The target is a DUF2004 domain-containing protein from Gemella morbillorum.

Target sequence: MTTLWYDSGYEFKVGVLDTFAEFLRNSENYFEKAKEALKCYLKEDDQYIVFHEEELELDISDEICEFVKQMKVELISLWAGENFISVDFMINPEESDQILCVKFNDGLEVESIDWES

Starting minibinder sequence: RERRERQVEEALARGNGLYIEIRLPNGVLTPRKLLEMKEDTPETRELAERVEERARELIRIARERFGQ

Folding the sequences together gives this model.
């Protein structure tokens, strides 16, 4: 598949591809950063856990550390536009379509987490 | 999903950006074409070649790291 672009921002976006390569080459480190951020997110707002326990009645741990350990990376999105890199985490992709999307900034630090479906 | 897809559609409408998805555990998706060539000049052709080269490298890395 060929990806082509030609816009006033071409040089700027080409340099972003080197950042994407760093992310992918060291993905284990960045996944760990994402999981630490997910723990903080769930400590402040546990509704993702509550939803899966109460509404879907899934057999999952309600302890935050174990819950995050069980989460699976389902998608890595690399955006040369507004959202730089996002990683979609799901607790049970076979039974739930609910996503915690962890977004990284251009310095490869976690910028935000959003619950998406 | 609808929100994510709307964001992609808005980025495509602006005509600027590269969007690559790597789906786990079912394999690596190929990069999505996000741009049309609006200007066909030696400079845009050269930039497109550099982008394509780097995109292929990203796919190679993804296959090596995630298996597909």
């Amino acid at each position: 598949m060929t990806t082509l672009w030609y816009d006033s921002g071409y040089e700027f976006k080409v340099g972003v591809l080197d950042t994407f390569a760093e992310f992918l080459r060291n993905s284990e480190n960045y996944f760990e950063k994402a999981k630490e951020a997910l723990k903080c997110y769930l400590k402040e707002d546990d509704q993702y856990i509550v939803f899966h326990e109460e509404e879907l009645e899934l057999d999952i741990s309600d302890e935050i550390c174990e819950f995050v350990k069980q989460m699976k990376v389902e998608l890595i999105s690399l955006w040369a536009g507004e959202n730089f890199i996002s990683v979609d985490f799901m607790i049970n992709p076979e039974e739930s379509d609910q996503i915690l999307c962890v977004k990284f900034n251009d310095g490869l630090e976690v910028e935000s987490i959003d619950w998406e479906s | 999903r609808e929100r994510r897809e709307r964001q992609v559609e808005e980025a495509l409408a602006r005509g600027n950006g590269l969007y690559i998805e790597i789906r786990l555990p079912n394999g690596v998706l190929t990069p999505r074409k996000l741009l049309e060539m609006k200007e066909d000049t030696p400079e845009t052709r050269e930039l497109a070649e550099r982008v394509e080269e780097r995109a292929r490298e990203l796919i190679r890395i993804a296959r090596e790291r995630f298996g597909q």

Nothing here is measured in an assay: all structures and effects on binding are computed predictions.

Is the mutant with V8->L and I22->M a better binder than the starting design, our first baseline? No, it is predicted to be poorer. Binder V8, in helix 1, rests on target W79, while I22, in strand 1, touches target L24 and I76 and pairs with the I76 backbone. The mutant cannot be placed reliably, so crowding by the longer side chains is only a guess.

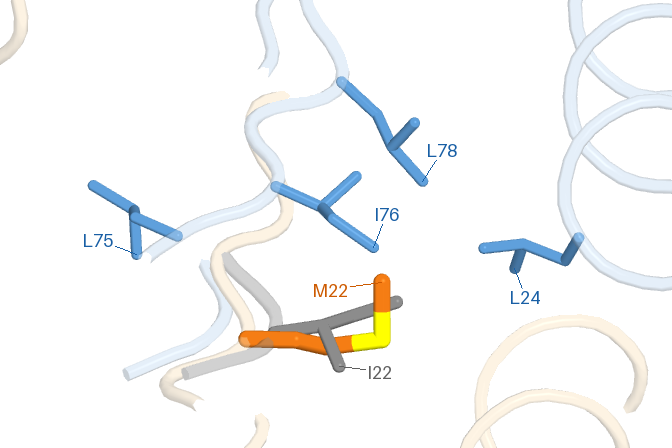
I22->M near target L24, I76 and L78, with the old side chain gray, the new one orange and target residues blue. In every panel, a dashed line is a polar contact in that particular model; the text follows the consensus of the predictions, so the two can differ.

Will L24->V and E52->L let the binder engage the target more strongly? No, weaker binding is predicted. In the baseline, loop residue L24 touches target V73 and E74 and pairs with the E74 backbone, and E52 in helix 2 meets target L4. The mutant's position is uncertain, leaving the cause open.

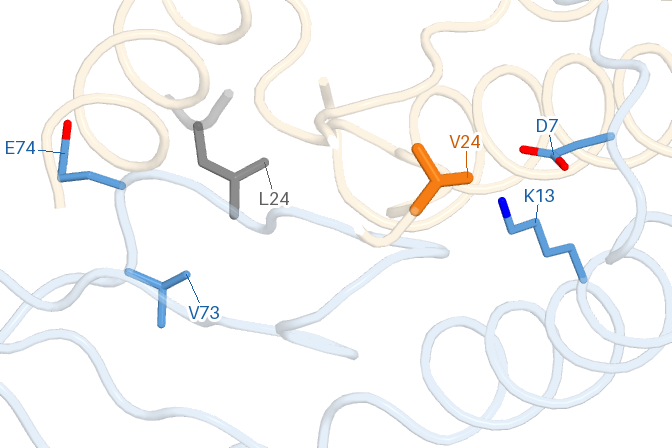
L24->V near target V73 and E74, with the mutant laid onto the earlier pose.

Do P25->A and V51->A help or harm binding? They are predicted to help greatly, and this mutant becomes the baseline. In helix 2, V51 only grazes target V14 and L17, whereas A51 sits against target F12, which binder L18 now reaches too. In the loop, A25 brushes target E74, where P25 has no steady contact. Some packing on target W5, L24 and E74 is lost. A smaller side chain may let the helix settle differently, or removing proline may relax the loop; the effects cannot be separated.

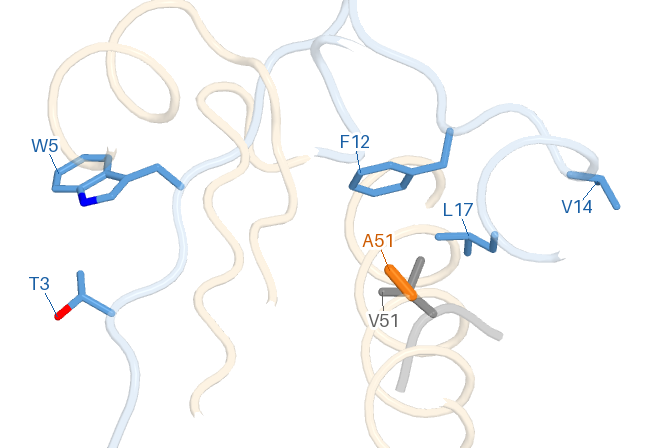
V51->A near target F12, V14 and L17.

How should the mutant with E21->F, E36->S and R45->F rank against the baseline? Far below it in predicted binding. E21 in strand 1 lies against target L75, E36 in strand 2 skims target L4 and W5, and R45 in helix 2 has no stable partner. No dependable complex emerges to explain the drop.

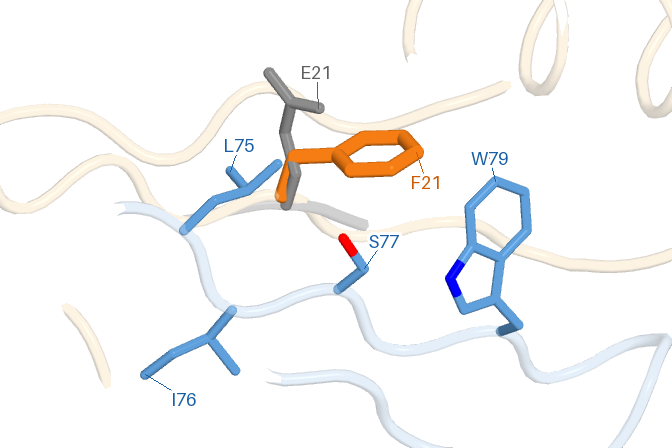
E21->F near target L75, S77 and W79.

Would E36->V and E53->A hurt the binder's grip? No, they are expected to improve it, and both join the baseline. Position 36 gives up its faint contact with target L4 and W5, and position 53, in helix 2, has no steady contact before or after. Contacts do not explain the gain, though shedding two negative charges may suit this acidic target.

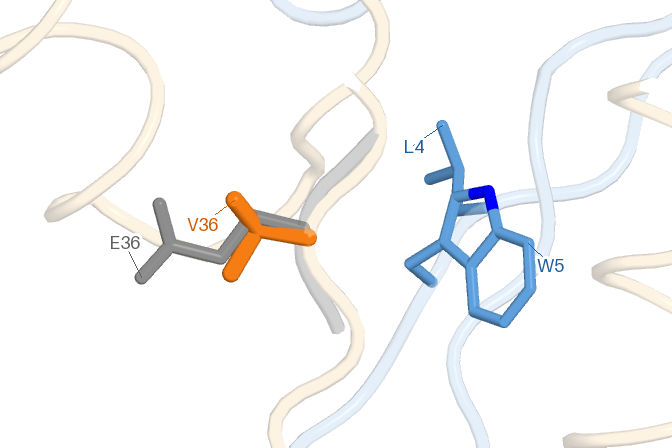
E36->V near target L4 and W5.

Is the mutant with G17->Q, E39->M and L58->S a better binder? No, it is predicted to be poorer. In strand 1, G17 grazes target F12, while Q17 touches target Y6, Y10 and F12 and hydrogen-bonds to the backbone of the last two. Loop residue M39 keeps contact with target S8 and adds a backbone bond to Y6. In helix 2, however, L58 covers target F20, A21 and L24, and serine retains only F20. Uncovering that hydrophobic patch may outweigh the additions.

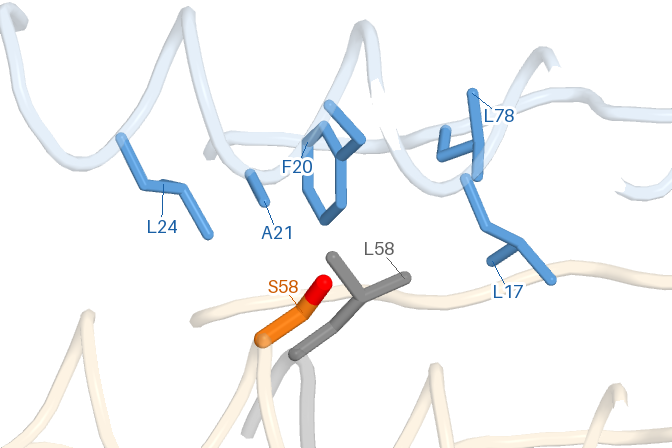
L58->S near target F20, A21 and L24.

Will K38->P and T44->G make the binder hold on more strongly? No, much less strongly, by prediction. Loop position 38 gains contact with target W5, position 44 in helix 2 still has no steady partner, and binder N16 gains hydrogen bonds to target G81 and E82. These gains do not explain the result, but proline may strain the loop, and glycine tends to destabilize helices.

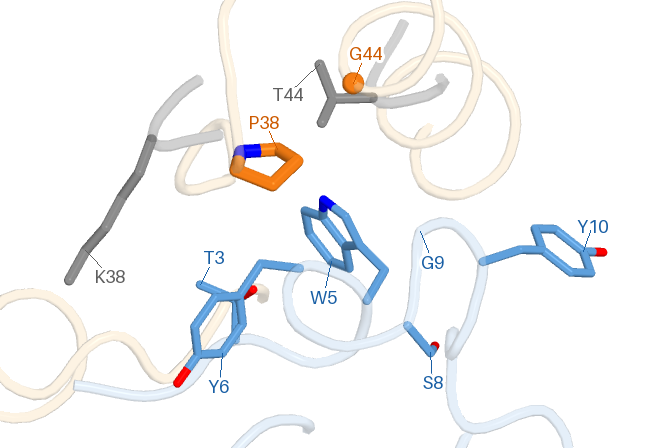
K38->P and T44->G with target W5, Y6 and S8.

Do Y19->N, A25->K and E39->N help or harm? They do great harm to predicted binding. Y19 in strand 1 hydrogen-bonds to target S77 and lies against S77 and W79, while loop residues A25 and E39 brush target E74 and touch S8, respectively. The mutant has no trustworthy placement; losing the aromatic ring is one plausible cause.

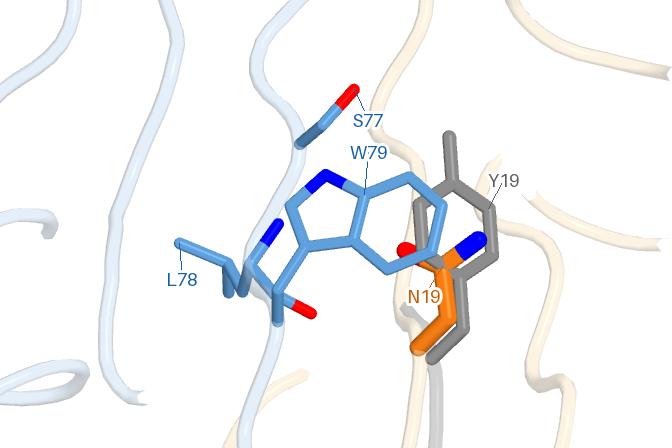
Y19->N near target S77, L78 and W79.

Where does the mutant with I20->L, K38->S and R50->A rank? Its computed binding falls far below the baseline's. In strand 1, L20 preserves the packing and backbone bond with target L78. S38 newly touches target D7, and position 50 in helix 2 remains without a partner. Elsewhere, binder R4 and Y19 both lose hydrogen bonds to target S77, suggesting a disturbed fit that new contacts fail to offset.

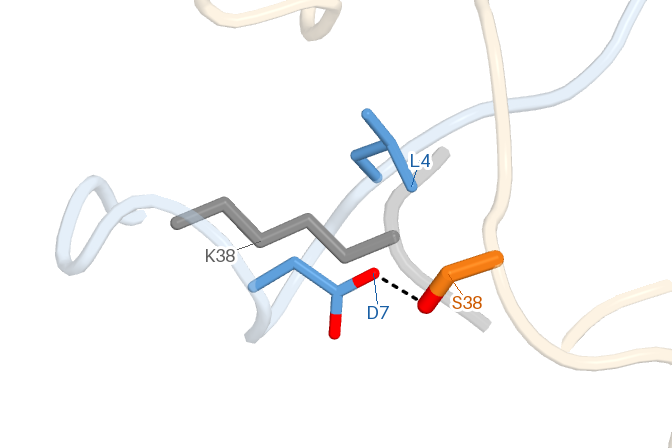
K38->S near target L4 and D7, with the old binder laid onto the new pose.

Would K38->R and E39->Y hurt the binder's grip? Yes, they are predicted to weaken it sharply. Unlike K38, R38 meets target L4 and W5 and bonds to the W5 backbone, while position 39 trades target S8 for Y6. Binder I61 loses target A21, but the contacts, mostly gains, offer no clear explanation.

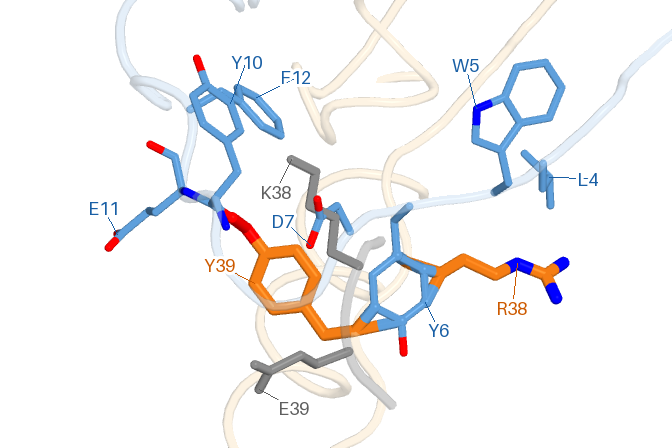
K38->R and E39->Y near target L4, W5 and Y6, with the old binder laid onto the new pose.

Do L18->Y and I20->K make a better binder? No, a far poorer one is predicted. In strand 1, L18 touches target F12 and A80, I20 touches target L78, and their backbones pair with A80 and L78. The mutant's pose is unresolved. Burying a charge at position 20 would probably be costly, though the bulkier tyrosine may contribute.

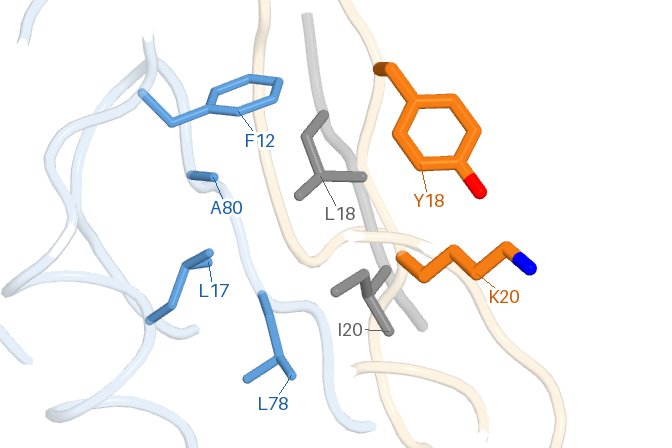
L18->Y and I20->K near target F12, L78 and A80, with the mutant laid onto the earlier pose.

Will A11->M and R54->L strengthen engagement? No, it is expected to weaken. In helix 1, M11 keeps alanine's contact with target W79 and adds E82. In helix 2, L54 still touches target L17 but cannot make arginine's salt bridge to target D18. The added packing may not repay that loss.

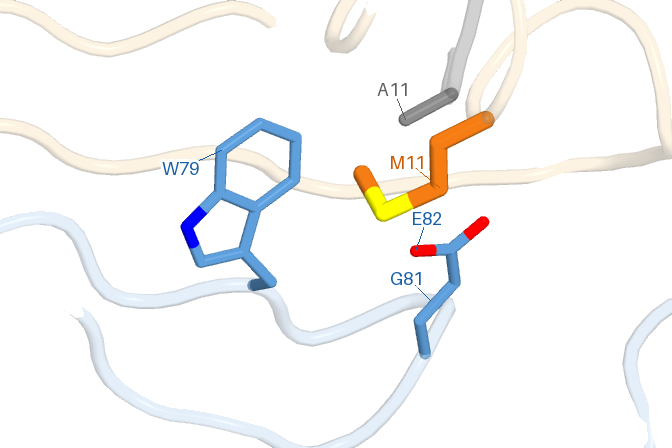
A11->M near target W79, G81 and E82.

Are R4->Q and K38->E helpful or harmful? Very harmful to modelled binding. R4 in helix 1 forms salt bridges with target D88 and E116, hydrogen-bonds to S77 and lies on W79; neutral Q4 touches only target L75. Position 38 has no steady contact either way. Binder R3 takes over the salt bridges, apparently without making up for the loss of R4, the charge reversal at 38, or both.

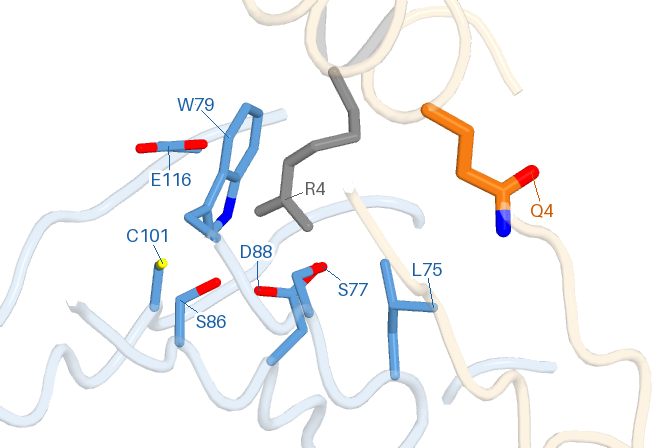
R4->Q near target S77, W79, D88 and E116.

How does the mutant with Y19->I and R23->K rank against the baseline? Far lower in predicted binding. I19 keeps target W79 but loses the packing and hydrogen bond with S77. Further along strand 1, R23 rests on target L75, whereas K23 merely skims E74 and L75. Salt bridges from binder R4, R54 and E57 also vanish, so the interface may loosen widely.

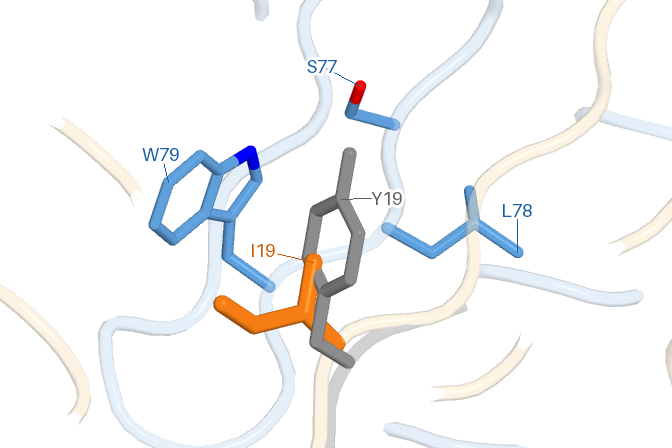
Y19->I near target S77, L78 and W79.

Would R23->F and L24->Y loosen the binder's hold? Yes, severely, according to the prediction. R23 touches target L75 and L24 pairs with the target E74 backbone. Two aromatic rings might disrupt this end of the pairing, but the mutant's placement is too uncertain to tell.

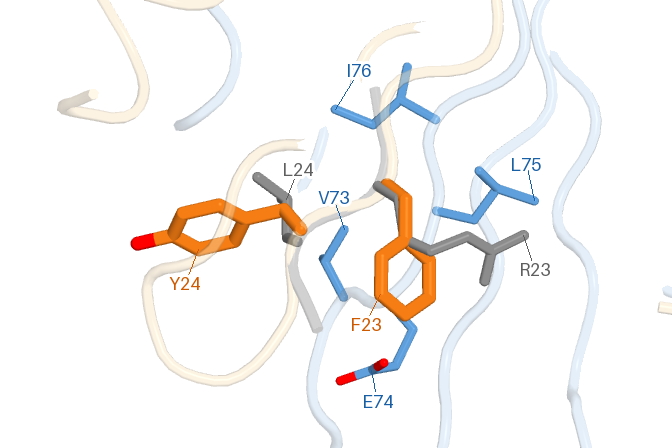
R23->F and L24->Y near target V73, E74 and L75.

Is the mutant with A11->S, R14->Q and G17->K a better binder? Yes, it is predicted to be far better, and all three substitutions are kept. Position 14, in helix 1, gives up its salt bridge to target E82, but K17 supplies one where glycine only grazes target F12. S11 also hydrogen-bonds to E82 while staying against target W79. This shared hold on the carboxylate may explain the gain, though no substitution is tested alone.

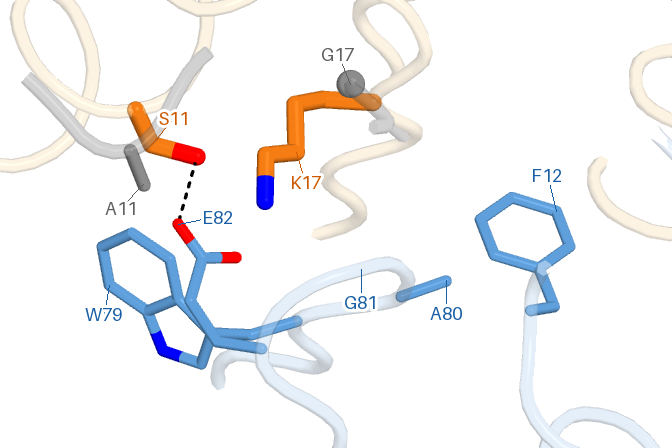
G17->K and A11->S near target W79 and E82.

The best design overall carries A11->S, R14->Q, G17->K, P25->A, E36->V, V51->A and E53->A. It is predicted to bind far better than the start, with a confidently modelled interface.

Final sequence: RERRERQVEESLAQGNKLYIEIRLANGVLTPRKLLVMKEDTPETRELAERAEARARELIRIARERFGQ

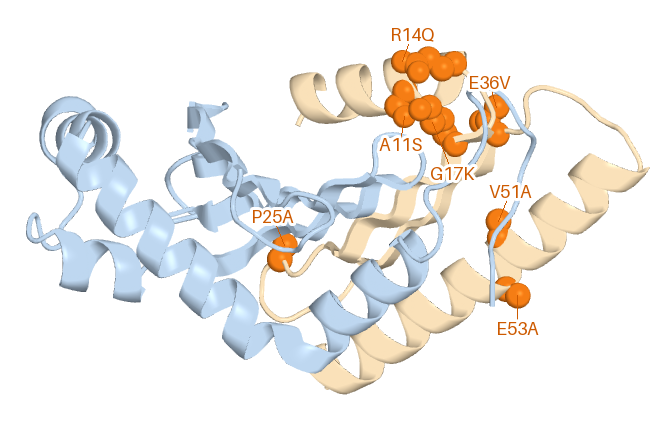
The final complex, with the target pale blue, the binder pale orange and side chains that differ from the start as orange spheres.

The predictions favor a binder whose residues 18, 20, 22 and 24 pair backbones with target A80, L78, I76 and E74, with aliphatic side chains at those positions and tyrosine at 19 over target S77 and W79. They favor arginine at 4 for target D88 and E116, and a small hydrogen-bond donor at 11 together with lysine at 17 for target E82. In helix 2, they favor a small residue at 51, hydrophobic L58 and I61 against the target helix around A21 and L24, and charged R54 and E57 opposite target D18 and R25. Alanine at 25 and neutral residues at 36 and 53 also belong to favored combinations.

They disfavor combinations that put charge or polarity at binder positions 20 or 58, add aromatic bulk along the paired strand, remove R4, Y19 or R54, or alter loop residues 38 and 39, even when new contacts appear. Because every mutant combines substitutions, each preference at a single position remains an inference.